The target, a ubiquitin-like domain-containing protein from Paramecium (possibly a single domain of it): MIIYGAFDKKFSNNRINMKPFQVDISPNSTIEELKILITLQFTNLSLEEFDILNSQGIRQREISSVQGLYQERQDVIQIFVANSSNLNAACCNLI

The starting binder, a nanobody: DVQLVESGGGLVQPGGSLRLSCAASGDISSITLMGWYRQAPGKQRELVATILNGGATLYADSVKGRFTISRDNAKNTVYLQMNSLRPEDTAVYYCNAMRISYTGNDIDYWGQGTLVTVSS

In silico complex, binder last:
């Protein structure tokens, strides 16, 4: 399955050319494996620096299946790369 | 510890094909990915292709459509099928295996390298 990725607009890292990207990955792969592939495409980006958000901006847990990124009525699967320090401050905690 | 043994390098004419093999042995249960890097004289080592335990793959743009990475889990062996070889593919090819962890201790393992020469 092909996933379209972009950096969240608040993501800032002067050492990375933060262009939109694509990943071809098995639906059975984990979010952790998706993150690893992203770090191989962007030098100076490490696993602990970022999180994956789905098309609705919801943080995806690393143990989750990539298949969970699929949503009905979407032509493409979109994700966002978000700075973990920004997310850890507020968004997407359990209520 | 992990040992990686490459094979399959050699001299080939432009447009030819080679298949590289990398057999992994030792404490391999914690390896998260295996792949191939290459280094031409005077250049930095660059990623060629990688395959994760779940089967996810990544290729350098310069080799897409020509090279295919695959894995035989029963043999703990990774293959690189190189087709339509060009003189610019001439390099020492290194097998790589990585243990990636959030505990901050990523560990790389490297083979000895195998030379691929593409020359008319």

The site centred on the target's helical residues E33, K35, I36, L37, L40 and Q41, together with L47 and E48, the strand residues D24 and I25, and the loop residue E62. The nanobody met this mix of hydrophobic and polar side chains mainly through its CDR2 and CDR3 loops. Numbering is sequential along each chain, not an antibody scheme. All effects on binding described here, like the structures, were computed rather than measured.

## Variant 1

T50W and T57D in CDR2, made with I100L and Y102V in CDR3, weakened predicted binding relative to the starting design. Originally, binder T50 lay against target L40, T57 grazed target D24 and L37, and I100 met target I36 and L47. Y102 hydrogen-bonded to target K35 and rested against L47, E48 and E62. The variant could not be placed reliably, so no single change could be blamed. The starting design remained the current lead.

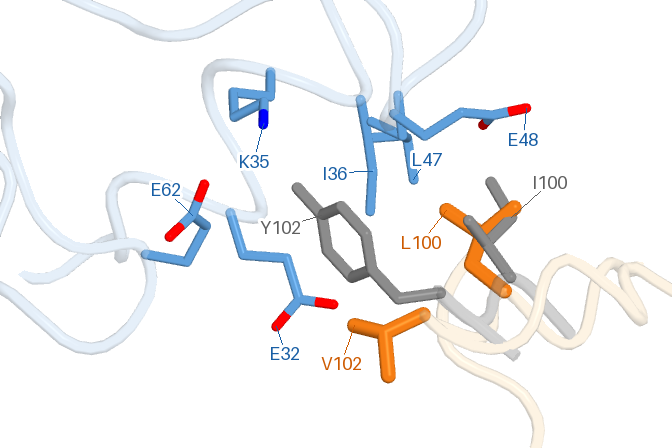
Y102V and I100L are overlaid on the earlier pose near target K35, I36, L47 and E48, with old side chains gray, new ones orange and target residues blue. In every panel, a dashed line is a polar contact in that particular model; the text goes by what most predictions agree on, which may be fewer bonds.

## Variant 2

Predicted affinity decreased with L33F in CDR1 and L52Y, G54H and L58Y in CDR2. In the current lead, L33 skimmed target I36 and L40, L52 sat against target E33, I36 and L37, and L58 against target L40 and Q41. The G54 backbone hydrogen-bonded to target E33. Four new rings may have crowded this surface, but there was no dependable structure to confirm it.

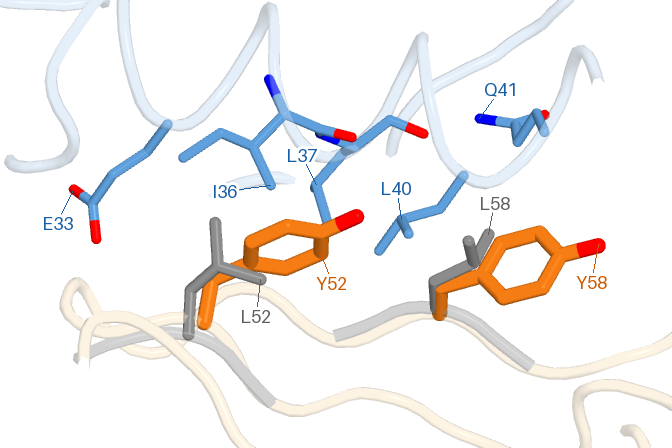
L52Y and L58Y are superimposed on the earlier pose beside target E33, I36, L37, L40 and Q41.

## Variant 3

Y102E in CDR3 left predicted affinity essentially unchanged. Glutamate gave up the tyrosine's hydrogen bond to target K35 and its packing against E48 and E62. It still touched target L47 and formed a backbone-to-backbone hydrogen bond with E48, while binder L58 gained contact with target L37. These gains may have offset the lost ring. The change was not kept.

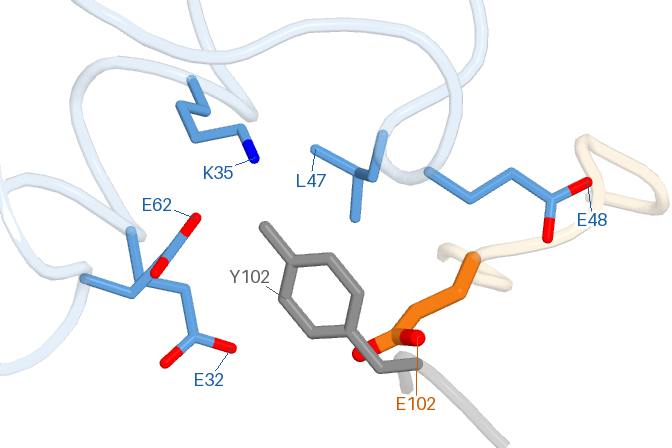
Y102E is shown with target K35, L47, E48 and E62.

## Variant 4

With T57Y and L58V in CDR2, predicted binding was weaker. Binder T57 had only brushed target D24 and L37, whereas L58 had leaned on target L40 and Q41. The shorter valine might not have reached those partners, or the tyrosine might have been too bulky. The modelled placement was too uncertain to tell.

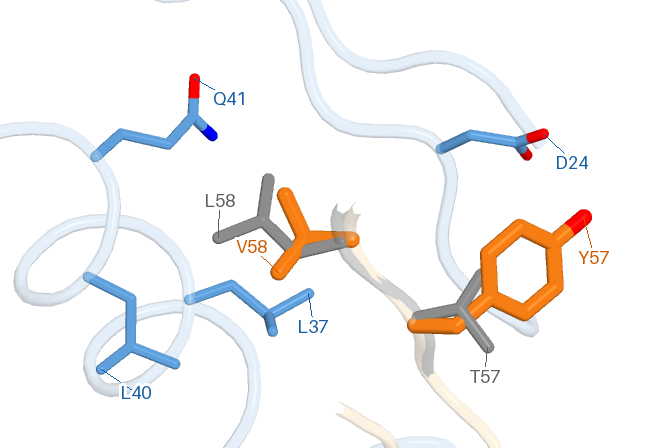
T57Y and L58V are laid onto the earlier pose near target D24, L37, L40 and Q41.

## Variant 5

The single CDR3 change Y102I decreased predicted affinity. Isoleucine has no side-chain group to replace the tyrosine's hydrogen bond to target K35, but glutamate had lost that bond without penalty. Branching close to the backbone may instead have suited the loop poorly beside target L47 and E48, although no trustworthy pose was available to check.

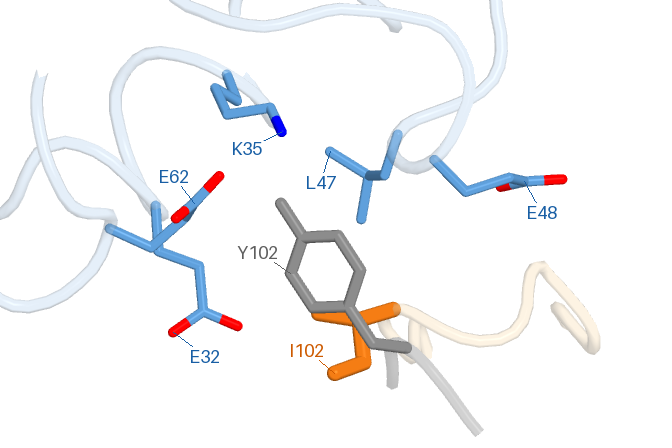
Y102I appears alongside target K35, L47, E48 and E62.

## Variant 6

S101K and T103S, on either side of Y102 in CDR3, strengthened predicted binding. Position 101 had no lasting target contact before or after, while position 103 went from none to lightly touching target S46 and E48. Between them, Y102 exchanged its hydrogen bond to target K35 for a backbone-to-backbone bond with E48. The loop may have settled more favorably, or the lysine may have complemented this acidic region from a distance. Both changes were carried forward in the new current lead.

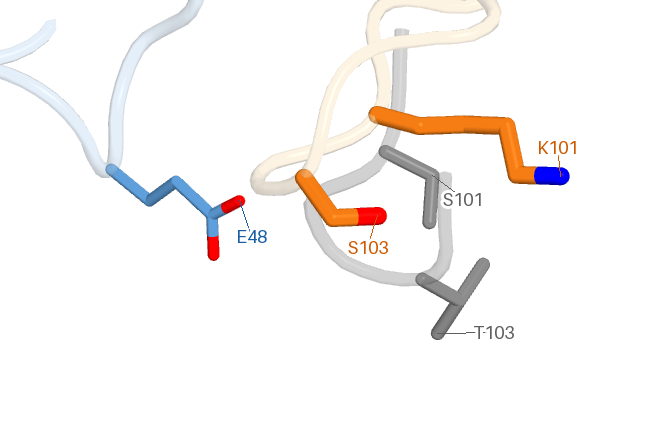
S101K and T103S are shown near target E48, with the old binder laid onto the new pose.

## Variant 7

Combining G54Y in CDR2 with I100F in CDR3 caused a large decrease in predicted affinity. Binder G54 had bonded through its backbone to target E33, and I100 had nestled against target I36 and L47. Either spot may have lacked room for a large ring, but the variant found no convincing pose.

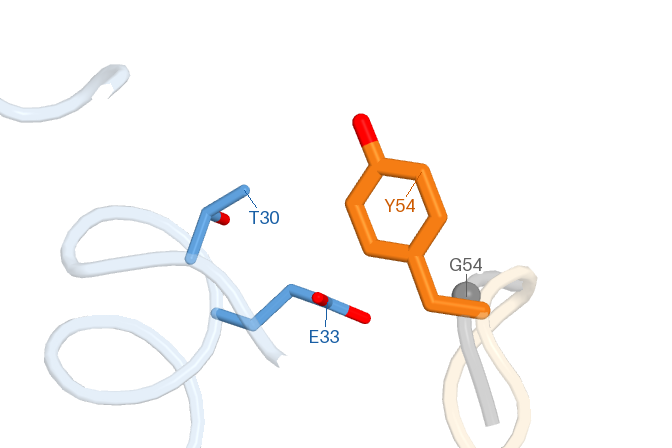
G54Y is overlaid on the earlier pose next to target T30 and E33.

## Variant 8

Predicted affinity increased with M98R in CDR3. Methionine and arginine both made only glancing contact with target L40, so the contacts did not explain the gain. Longer-range attraction to the site's glutamates was one possibility. R98 became part of the current lead.

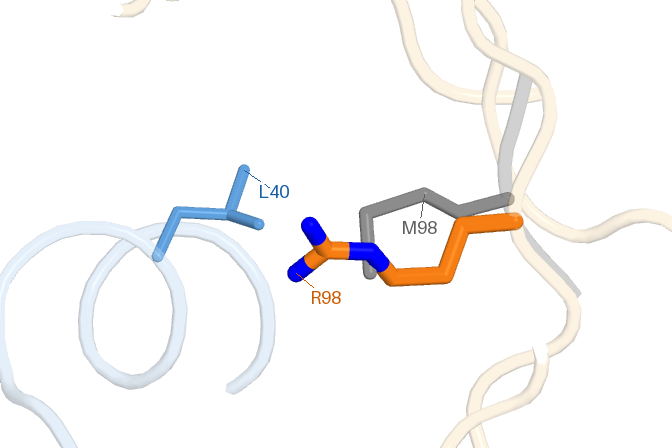
M98R is shown beside target L40.

## Variant 9

L33M in CDR1, L58Y in CDR2, and R99E and I100V in CDR3 together gave stronger predicted binding. In the current lead, L33 and L58 both rested on target L40. M33 kept that contact, Y58 spanned target L40 and Q41, and the binder's framework L47 also came against L40. The smaller V100 held target I36 but lost target L47, and position 99 still had no steady partner.

Fuller burial of the hydrophobic L40 plausibly helped, though no change was isolated. L58Y had also appeared in variant 2, a reminder that a group's outcome need not apply to each member. All four changes were carried forward.

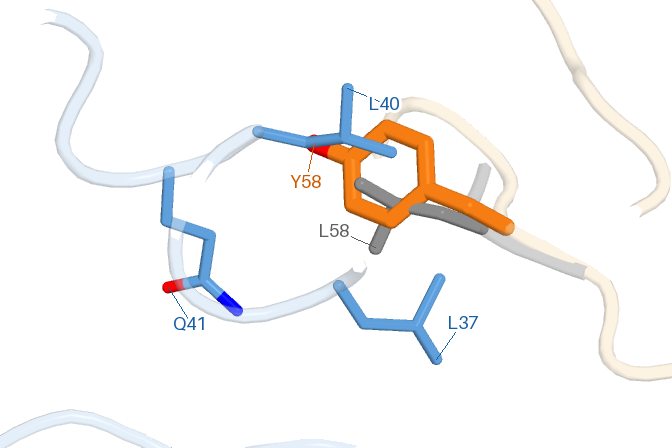
L58Y is shown with target L37, L40 and Q41.

## Variant 10

Predicted binding became much weaker with L52F and G55Y in CDR2. F52 retained the leucine's contacts with target E33, I36 and L37 and added L40. Where G55 had grazed target E33, Y55 made a backbone hydrogen bond to it and lay against target N28. Binder Y58 also reached target L37. These added contacts did not account for the loss; fitting in the two rings may have strained the loop.

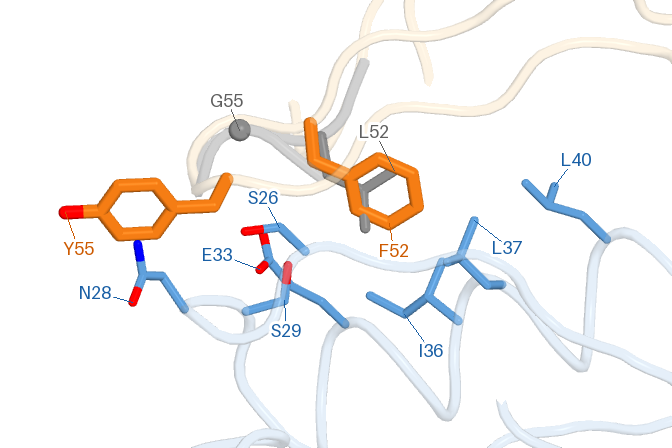
L52F and G55Y appear among target N28, E33, I36, L37 and L40.

## Variant 11

T32S in CDR1, L52I and G55A in CDR2, and Y102W in CDR3 sharply decreased predicted affinity. Binder positions 32 and 55 lost faint contacts with target I36 and E33, respectively, while I52 kept the leucine's partners. W102 preserved the packing and backbone bonds with target L47 and E48, but not the bond to K35, which Y102 had regained in the current lead. Elsewhere, binder L47 and Y58 came away from target L40, and binder A56 from target E33. This suggested a broader shift that left L40 less covered.

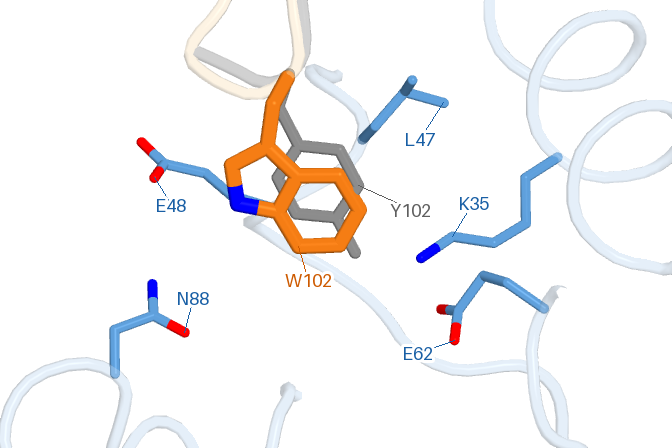
Y102W is shown with target K35, L47, E48 and E62.

## Variant 12

T32Q in CDR1 with K101W, Y102W and G104M in CDR3 made predicted binding far weaker. Binder T32, K101 and G104 had lightly touched target I36, L47 and S46, respectively, and Y102 had hydrogen-bonded to target K35, L47 and E48. Three larger side chains so close together may have distorted CDR3, although the new contacts could not be modelled with confidence.

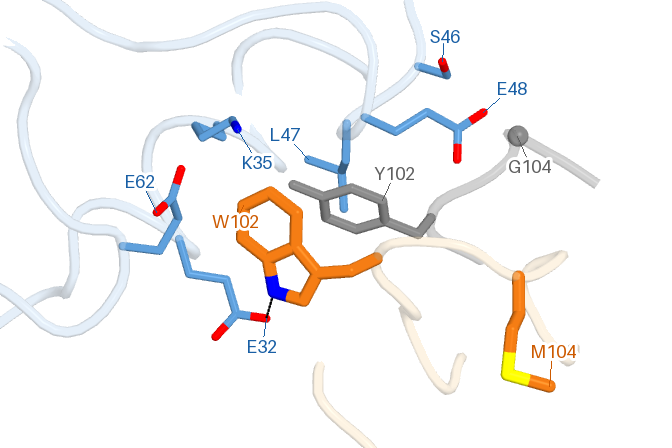
Y102W and G104M appear near target K35, S46, L47 and E48.

## Variant 13

A steep decrease in predicted affinity followed L52E and Y58N in CDR2. Binder L52 had covered target E33, I36 and L37, where a glutamate would put negative charge beside an acid and two hydrophobic residues. Asparagine would offer target L40 and Q41 much less surface than Y58 had. Without a reliable pose, both explanations remained inferences.

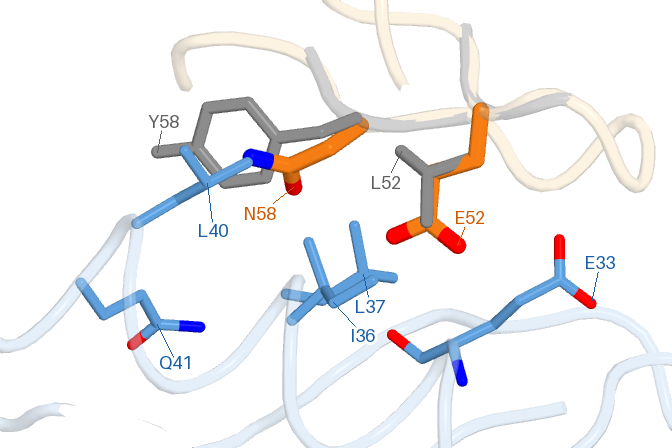
L52E and Y58N are superimposed on the earlier pose by target E33, I36, L37, L40 and Q41.

## Variant 14

With T32M and M33Q in CDR1 and L52E and G54H in CDR2, predicted binding was much weaker. The changes affected binder T32's slight contact with target I36, M33's packing against target L40, L52's seat on target E33, I36 and L37, and G54's bond to E33. No clear placement emerged. As in variant 13, putting polar groups against hydrophobic surface was a plausible cause.

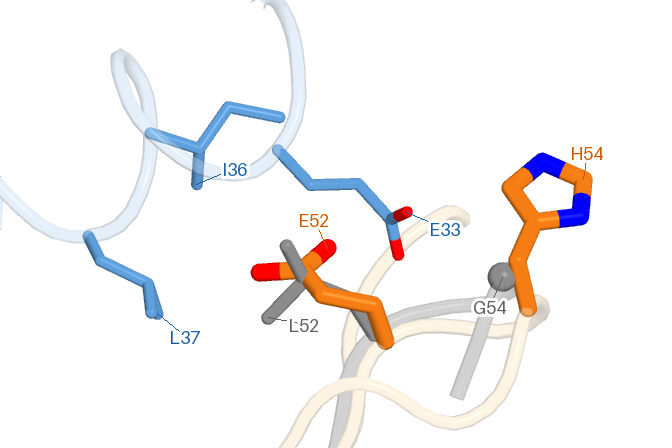
L52E and G54H are laid onto the earlier pose near target E33, I36 and L37.

## Variant 15

On its own, G54H in CDR2 decreased predicted affinity. Histidine kept the backbone hydrogen bond to target E33 and added packing against it, so the contacts offered no explanation. Glycine can adopt backbone angles that are costly for other residues, and the loop may have benefited from that freedom.

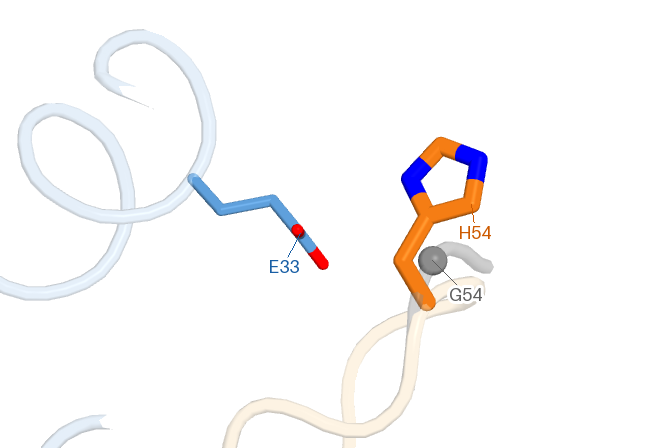
G54H is shown next to target E33.

## Variant 16

M33V in CDR1 greatly weakened predicted binding. Methionine had reached target L40, whereas the short, branched valine only brushed target I36. Binder L47 and Y58 also lost L40, although binder T50 gained it. This single change suggested that a longer side chain at position 33 supported the whole cluster around L40.

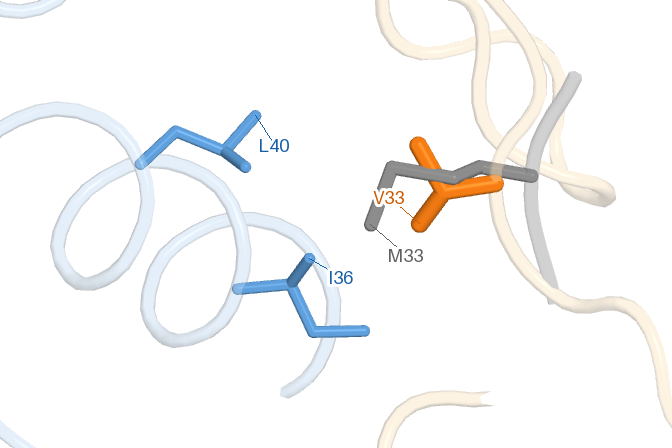
M33V is shown with target I36 and L40.

## The final design

The best design overall was variant 9: DVQLVESGGGLVQPGGSLRLSCAASGDISSITMMGWYRQAPGKQRELVATILNGGATYYADSVKGRFTISRDNAKNTVYLQMNSLRPEDTAVYYCNAREVKYSGNDIDYWGQGTLVTVSS

It carried L33M, L58Y, M98R, R99E, I100V, S101K and T103S. Its predicted binding was much stronger than that of the starting design, and its interface was modelled with moderate confidence.

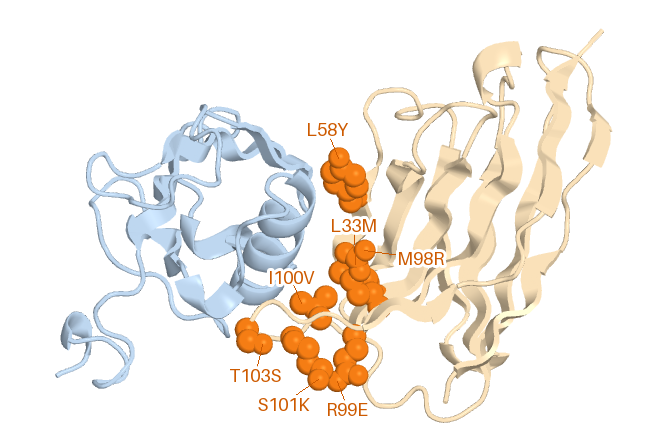
The whole final complex is shown with the target pale blue, the binder pale orange and the side chains that differ from the start as orange spheres.

## What the predictions favored

The predictions favored enclosing target L40 with a long, flexible hydrophobic residue at binder position 33, the framework leucine at 47, and a tyrosine at 58 that also reached target Q41. Nearby, they favored modest aliphatic side chains: L52 against target E33, I36 and L37, and V100 against target I36. A56, never varied, lay against target I25 and E33, and glycine was preferred at 54, where the backbone bonded to E33.

In CDR3, Y102 bonded to target K35 and to the backbone of target L47 and E48. Glutamate was tolerated there in the starting design, but isoleucine was not. Arginine at 98 and the K101 and S103 pair were favored despite little direct contact.

The clearest things to avoid, each tested alone, were valine at binder position 33, histidine at 54 and isoleucine at 102. Grouped changes argued less directly against rings or negative charge at 52, larger residues at 55, phenylalanine at 100 and tryptophan at 102. Overall, predicted affinity was highest with target L40 well covered and binder residues 52 to 56 kept compact, even when bulkier alternatives touched more of the target.